Student: Which two sequences do we start from?

Tutor: The target is a nuclear transport factor 2 family protein from Actinomycetota, and the sequence shown may be one domain of it. The binder is a 94-residue minibinder.

Target sequence: MSDDAAREARVRELEDRQQIRDLVLRYREELDRRDLAAYAALFAADGTWEGRTGSARTPAGIQAMLEERLAPNPPAPGPTTTHLVTEPRITVTGDTATGFCLWSLIGRSAADTPEILLVGHYDDEYVREDGEWKFARRVAAVDIPQQ
Starting binder: MYVYDAKIQLDALVENIDKISDDELKEGLKIMIEAYKLLGDSTKDKKRKKSARDAAKELRKILDSDVSNDEKREFFKEQNPSFRNTFLLFIVSD

Predicted structure:
Amino acid sequence: MSDDAAREARVRELEDRQQIRDLVLRYREELDRRDLAAYAALFAADGTWEGRTGSARTPAGIQAMLEERLAPNPPAPGPTTTHLVTEPRITVTGDTATGFCLWSLIGRSAADTPEILLVGHYDDEYVREDGEWKFARRVAAVDIPQQ
Amino acid sequence: MYVYDAKIQLDALVENIDKISDDELKEGLKIMIEAYKLLGDSTKDKKRKKSARDAAKELRKILDSDVSNDEKREFFKEQNPSFRNTFLLFIVSD
Repeated sequence: MSDDAAREARVRELEDRQQIRDLVLRYREELDRRDLAAYAALFAADGTWEGRTGSARTPAGIQAMLEERLAPNPPAPGPTTTHLVTEPRITVTGDTATGFCLWSLIGRSAADTPEILLVGHYDDEYVREDGEWKFARRVAAVDIPQQ
Repeated sequence: MYVYDAKIQLDALVENIDKISDDELKEGLKIMIEAYKLLGDSTKDKKRKKSARDAAKELRKILDSDVSNDEKREFFKEQNPSFRNTFLLFIVSD
């Protein structure tokens, strides 16, 4: 392998890691903003999501699941909750990757102080689809409180 | 109904459970029973619906029990983590 080819491969891997990191950050951003179409678009065409209250497949299925869950519970004026996520640990293999990170859900107490509502983790699979990294699979687990 | 507002009401009831009058205790429990019934009716998801209906039933048992009001306060405090977890299922979180 030439020195130029090796350098190009290392740069491509760094770019892939950065793009996957951005994908993980966009997930929490779009979810907290309630931009459900933008959130669903982060998933690959056959992408899956699994969490404590169910699972869904495809961007359309994932969006429909969230629309159903949000319909009876409109948010109060202003943000009531937000997600914090850790730096993901990422392993890239060509056009696929895996990732792991922690997340927490922060709410607002009656006294308007921050309150940690949940702590969990994501087990992720990513795929490059049409030049973009997408979630192939995200498993969201709640660790605290114990389920 | 606003799920987060109902969660704040539950938290306030727990925080003040030993300070409120017996009449306020009875009214607080009735309010929470109705909140959980409305939550259960608001969803097609079987897990959420069961959780909300079970919480309403347990609160009704506390309200209707033959024990003293101080015992009702203690039982409510013991069960509150379970009551609170129901609201966490309804808050979109993961």

Student: Where on the target does the binder sit?

Tutor: The site mixes greasy and charged surface. Leu105, Leu117, Leu118 and Trp49 lie on strands, Leu31, Tyr39 and Leu66 on helices, and Pro72 to Pro74 and Pro145 to Gln147 on loops. Among them stand charged residues such as Arg52, Arg69 and Glu115. The binder meets this with its first helix, its last helix and its C-terminal tail. The structures and the binding effects here all come from computation; none has been measured.

Student: The first round makes two substitutions on the binder's last helix, Leu88Glu and Leu89Met. What happens?

Tutor: Predicted affinity decreases sharply, so the parent sequence stays as it is. In the parent, Leu88 packs against target Leu118 and its backbone hydrogen-bonds to Arg52, while Leu89 rests on Arg52. The model of the variant is too uncertain to show what replaces these contacts. A negative charge probably suits the greasy surface near Leu118 poorly, but the pair cannot say how much each substitution matters.

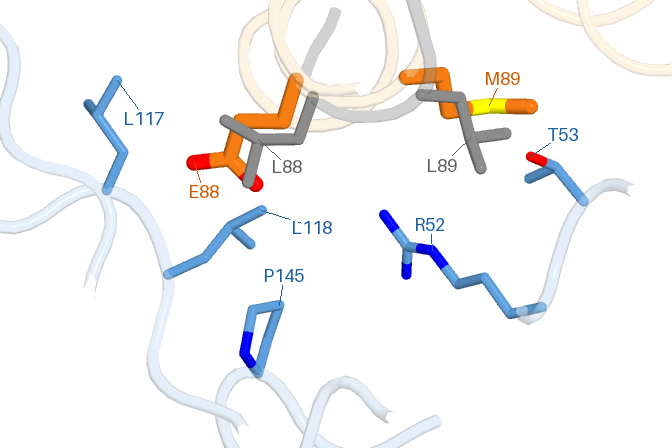
Leu88Glu and Leu89Met, with the old side chains gray, the new ones orange and target residues Arg52, Thr53, Leu117, Leu118 and Pro145 blue. These views use one predicted model apiece and draw its polar contacts as dashes; the description keeps to bonds found in a majority of the models.

Student: Now Ile91Glu alone, in the loop after that helix?

Tutor: This is predicted to weaken binding greatly, and it is not kept. Ile91 gives a backbone hydrogen bond to target Arg52. Again the variant has no dependable modelled placement, so its new contacts can't be read. With leucines 105 and 117 nearby, a charged side chain is likely a poor fit.

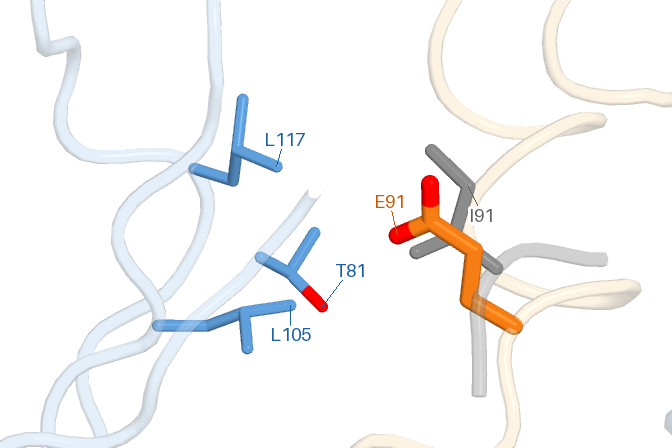
Ile91Glu beside target residues Thr81, Leu105 and Leu117.

Student: The next round combines Val3Ile at the start of helix 1, Ser42Ala on helix 2 and Asp45Glu in the loop that follows. How does it compare?

Tutor: Predicted affinity is essentially unchanged, and the parent sequence stands. Ile3 packs on target Pro72 instead of Asn73, and Ala42 stays against Pro72 as Ser42 did. Glu45 loses the salt bridge that Asp45 makes with Arg69. Small gains and losses elsewhere may offset one another.

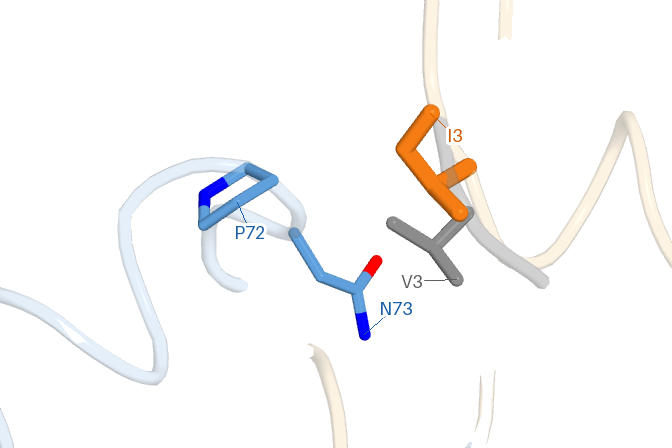
Val3Ile beside target residues Pro72 and Asn73.

Student: What about Tyr2Asn and Val3Ala near the N-terminus, together with Asp94His at the very last residue?

Tutor: Binding is predicted to strengthen, and all three substitutions enter the parent sequence. Tyr2 packs on target Pro74; Asn2 packs on Asn73, and its side chain hydrogen-bonds to the backbone of Pro74. Val3 packs on Asn73, whereas Ala3 offers it a backbone hydrogen bond.

At the tail, Asp94 has a salt bridge with Arg52 and packs on Trp49, Trp103 and Ala140. His94 gives up that salt bridge, packs on Leu31, Trp49 and Leu66, and hydrogen-bonds through its side chain to Tyr39 and Thr53. An aromatic yet polar ring plausibly suits such mixed surroundings. Still, the binder shifts and three residues change at once, so none earns the credit alone.

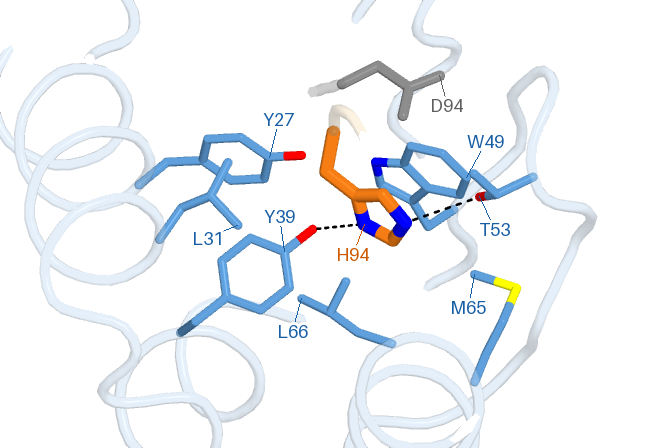
Asp94His beside target residues Tyr27, Leu31, Tyr39, Trp49, Thr53, Met65 and Leu66.

Student: From that new parent, the round is Tyr4Asp on helix 1, Leu89Lys on helix 4 and His94Glu at the tail. Does it help?

Tutor: No, it is expected to reduce affinity, and the parent is retained. Tyr4 packs on target Thr80, Thr81 and Gly107; Asp4 instead reaches Asn73 and Thr80. Lys89 loses the backbone hydrogen bond to Arg52 and keeps only slight contact there. Glu94 gains salt bridges with Arg52 and Arg69 but loses the packing on Leu31 and Leu66. Perhaps the added charge pairing doesn't repay the lost aromatic contacts, though the three effects can't be separated.

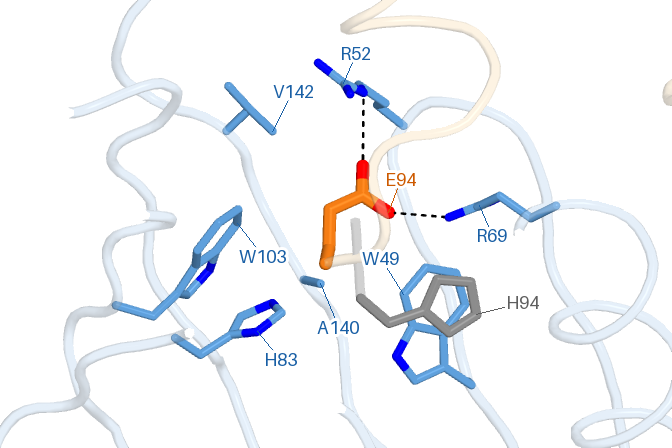
His94Glu beside target residues Trp49, Arg52, Arg69, His83, Trp103, Ala140 and Val142.

Student: Suppose only position 3 changes, Ala3Gly?

Tutor: Predicted affinity decreases, so Ala3 remains. Its backbone hydrogen bond to target Asn73 is replaced by one between Gly3 and the backbone of Pro72. The binder also shifts, and the backbone hydrogen bonds from Leu88 and Leu89 to Arg52 disappear. Glycine's flexibility may loosen this end of the helix.

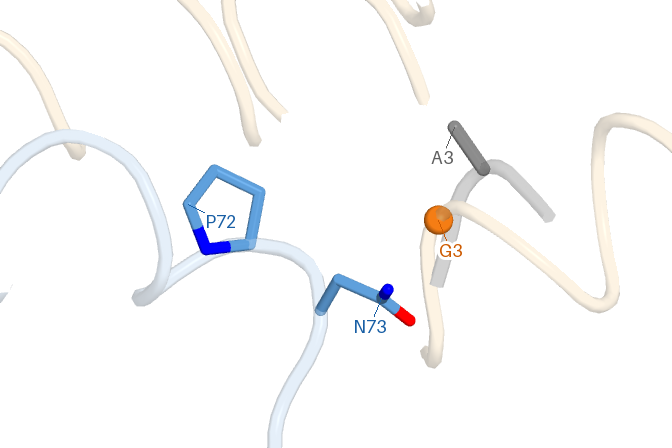
Ala3Gly beside target residues Pro72 and Asn73.

Student: And Phe87Arg, on helix 4?

Tutor: A large loss of affinity is predicted, and the substitution is dropped. Phe87 has no lasting target contact in this parent, so the site might look free to change. Yet Arg87 comes close to target Arg52, a like charge, and packs on Gln147. The binder moves, and the salt bridge from Lys7 to Glu115 is lost. Repulsion between the two arginines is a likely contributor.

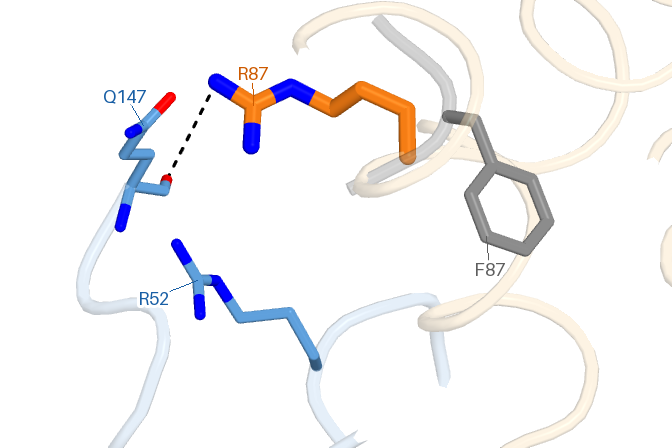
Phe87Arg beside target residues Arg52 and Gln147, with the old binder laid onto the new pose.

Student: Back to position 88, this time with Leu88His by itself. What is the effect?

Tutor: It is predicted to weaken binding, and Leu88 stays. In the current parent, Leu88 packs on target Leu117 and Pro145 and has its backbone hydrogen bond to Arg52. His88 keeps Leu117 and adds a side-chain hydrogen bond to that residue's backbone, but loses both Pro145 and the Arg52 bond. The more polar ring is probably a poorer match for this greasy patch.

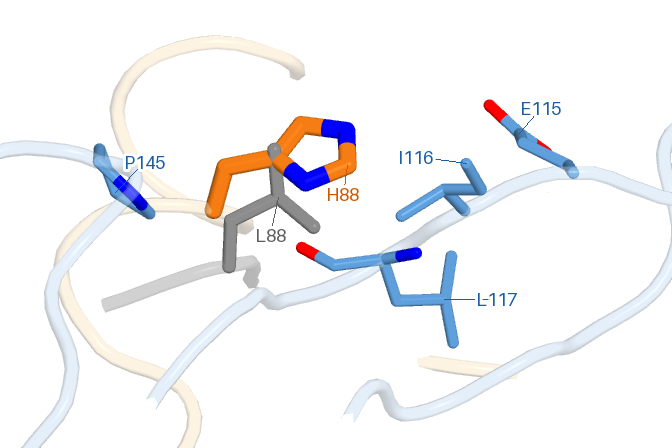
Leu88His beside target residues Glu115, Ile116, Leu117 and Pro145.

Student: Glu15Asp, further along helix 1?

Tutor: Predicted affinity barely moves, and the parent sequence is unchanged. Glu15 only grazes target Ala110, and Asp15 makes no lasting contact. The charge is the same and the side chain is merely shorter, so a small effect seems reasonable.

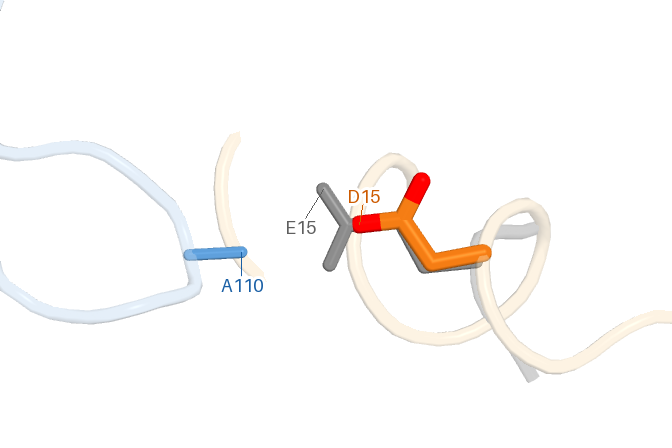
Glu15Asp beside target residue Ala110.

Student: Leu88Met keeps position 88 greasy. Is that tolerated?

Tutor: Not in the predictions: affinity falls by a large margin, and Leu88 stays. Met88 keeps the backbone hydrogen bond to target Arg52 and the packing on Leu117, but loses Pro145. Elsewhere, His94 loses its hydrogen bond to Thr53. Leucine's shape may fit better here, though these contacts don't fully account for so big a drop.

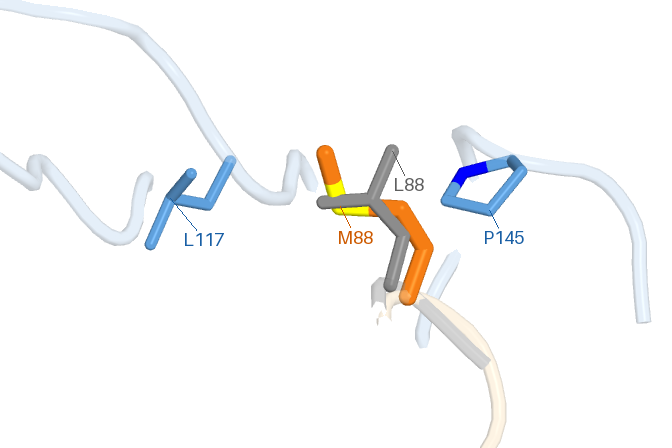
Leu88Met beside target residues Leu117 and Pro145.

Student: What if the same kind of swap is made one residue along, Leu89Met?

Tutor: Here predicted affinity increases, and Met89 joins the parent sequence. Leu89 offers only a backbone hydrogen bond to target Arg52. Met89 keeps it and also packs on Pro145 and Gln147. The longer, flexible side chain presumably reaches surface that leucine does not.

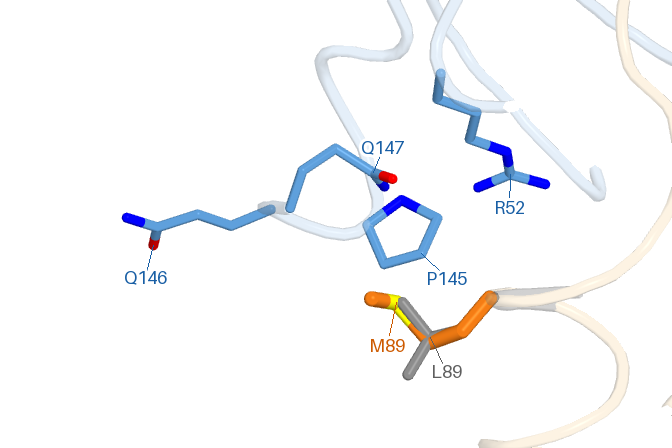
Leu89Met beside target residues Arg52, Pro145, Gln146 and Gln147.

Student: With Met89 in place, the round pairs Leu88Lys with Ile91Met. Any gain?

Tutor: None; binding is expected to weaken greatly, and neither substitution is kept. Lys88 still packs on target Leu117 and Pro145, and Met91 packs on Leu105, Leu117 and Leu118. Both positions, however, lose their backbone hydrogen bonds to Arg52. A positive charge at 88 is probably costly against greasy neighbors, but the shares of the two substitutions remain unknown.

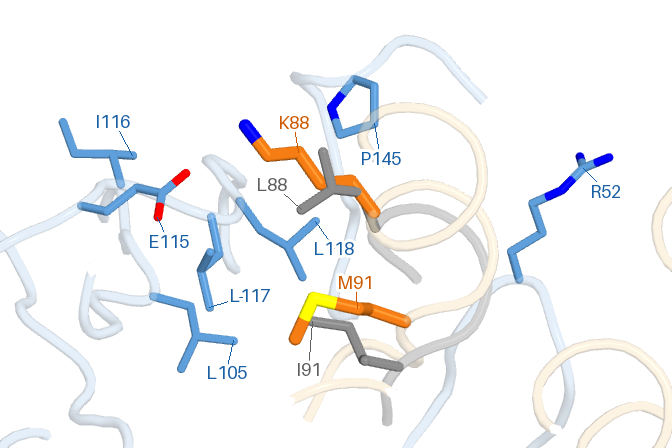
Leu88Lys and Ile91Met beside target residues Arg52, Leu105, Glu115, Ile116, Leu117, Leu118 and Pro145.

Student: Now Ala3Lys at the N-terminal end with His94Glu at the tail?

Tutor: The pair is predicted to weaken binding, so Ala3 and His94 stay. The Lys3 side chain hydrogen-bonds to the backbones of target Arg69 and Ala71. Glu94 forms salt bridges with Arg52 and Arg69, but gives up Leu31, Leu66 and the hydrogen bond to Tyr39. The binder settles in a different pose, so the contacts don't show which substitution does the harm.

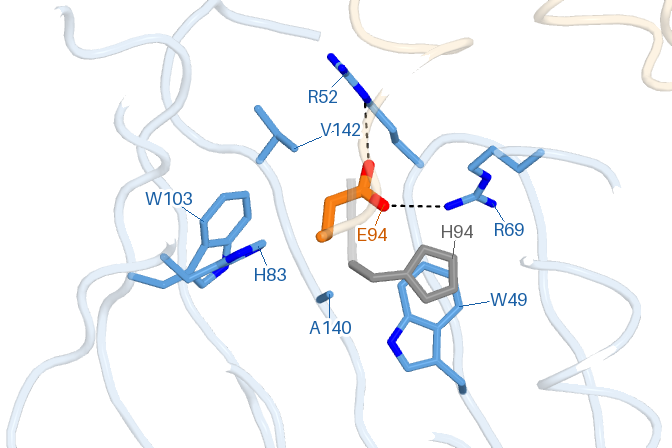
His94Glu beside target residues Trp49, Arg52, Arg69, His83, Trp103, Ala140 and Val142.

Student: Next come Ala3Val, which restores the starting residue, and Ile8Asn, both on helix 1. What do they do?

Tutor: Together they are expected to enhance affinity, and both enter the parent sequence. Val3 packs on target Asn73, replacing Ala3's backbone hydrogen bond. Ile8 packs on Arg108; Asn8 packs on Ser109 and Ala110 instead, and its side chain hydrogen-bonds to the backbones of Arg108 and Ala110. A polar side chain plausibly suits this exposed backbone, but the two substitutions are not tested apart.

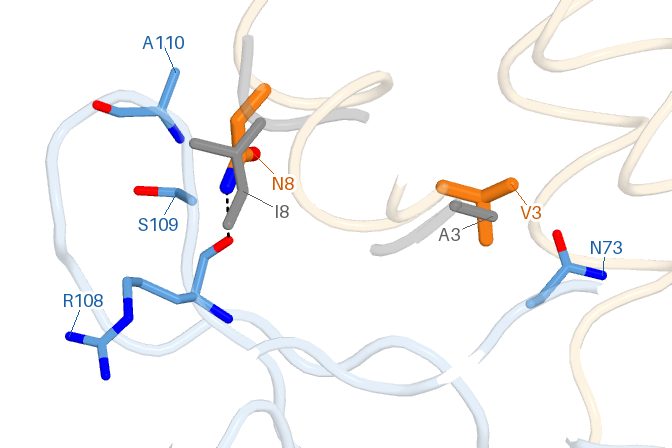
Ile8Asn and Ala3Val beside target residues Asn73, Arg108, Ser109 and Ala110.

Student: And Asn8Leu with Met89Gln?

Tutor: Predicted affinity drops sharply, and the parent sequence holds. Leu8 packs on target Arg108 and Ser109 but loses Asn8's hydrogen bonds to the backbone. Gln89 keeps the backbone hydrogen bond to Arg52 and gains one from its side chain to the backbone of Gln146, yet loses the packing on Pro145 and Gln147. Swapping the polar and greasy roles of these positions seems unfavorable, with the blame shared until each is tried alone.

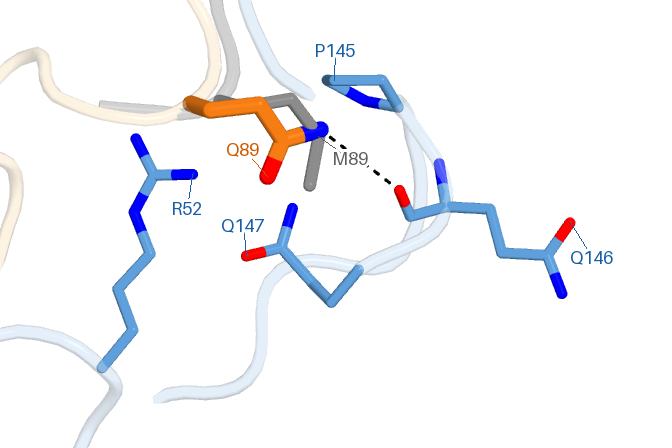
Met89Gln beside target residues Arg52, Pro145, Gln146 and Gln147.

Student: So which design is best overall?

Tutor: It is the parent carrying Asn2, Asn8, Met89 and His94, with Val3 as at the start. Its predicted affinity is far higher than the starting design's.

Best design: MNVYDAKNQLDALVENIDKISDDELKEGLKIMIEAYKLLGDSTKDKKRKKSARDAAKELRKILDSDVSNDEKREFFKEQNPSFRNTFLMFIVSH

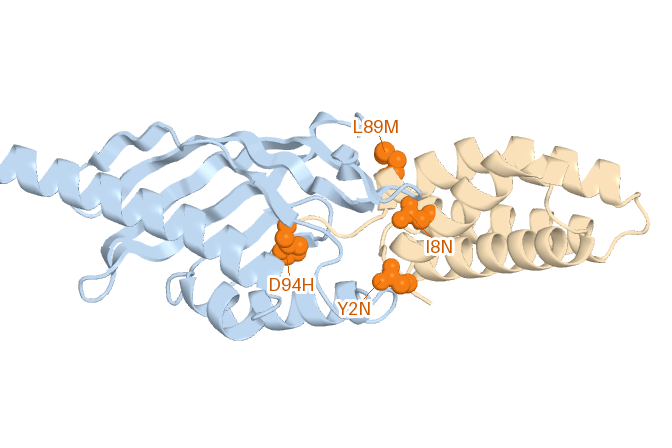
The whole final complex, with the target pale blue, the binder pale orange and the side chains that differ from the start shown as orange spheres.

Student: What does this target want from a binder?

Tutor: The predictions favor a greasy last helix. Position 88 wants leucine: His and Met each weaken predicted binding alone, and Glu and Lys do so in pairs. Position 89 favors methionine, which reaches Pro145 and Gln147. Position 91 favors isoleucine; Glu alone is strongly unfavorable, while Met is tried only beside Lys88. Arginine at 87 is best avoided, near Arg52.

At the tail, histidine at 94 looks suited to the mix of aromatic, greasy and polar residues around it. Glutamate there appears only in losing combinations, so its own cost is uncertain.

On the first helix, asparagine at 8 seems to suit the backbone around Arg108 and Ala110, and asparagine at 2 that of Pro74, though both arrive with other substitutions. Position 3 favors a small greasy residue over glycine. Lys7 and Arg84 are worth keeping, since both pair with Glu115 in the final model, though neither is itself varied.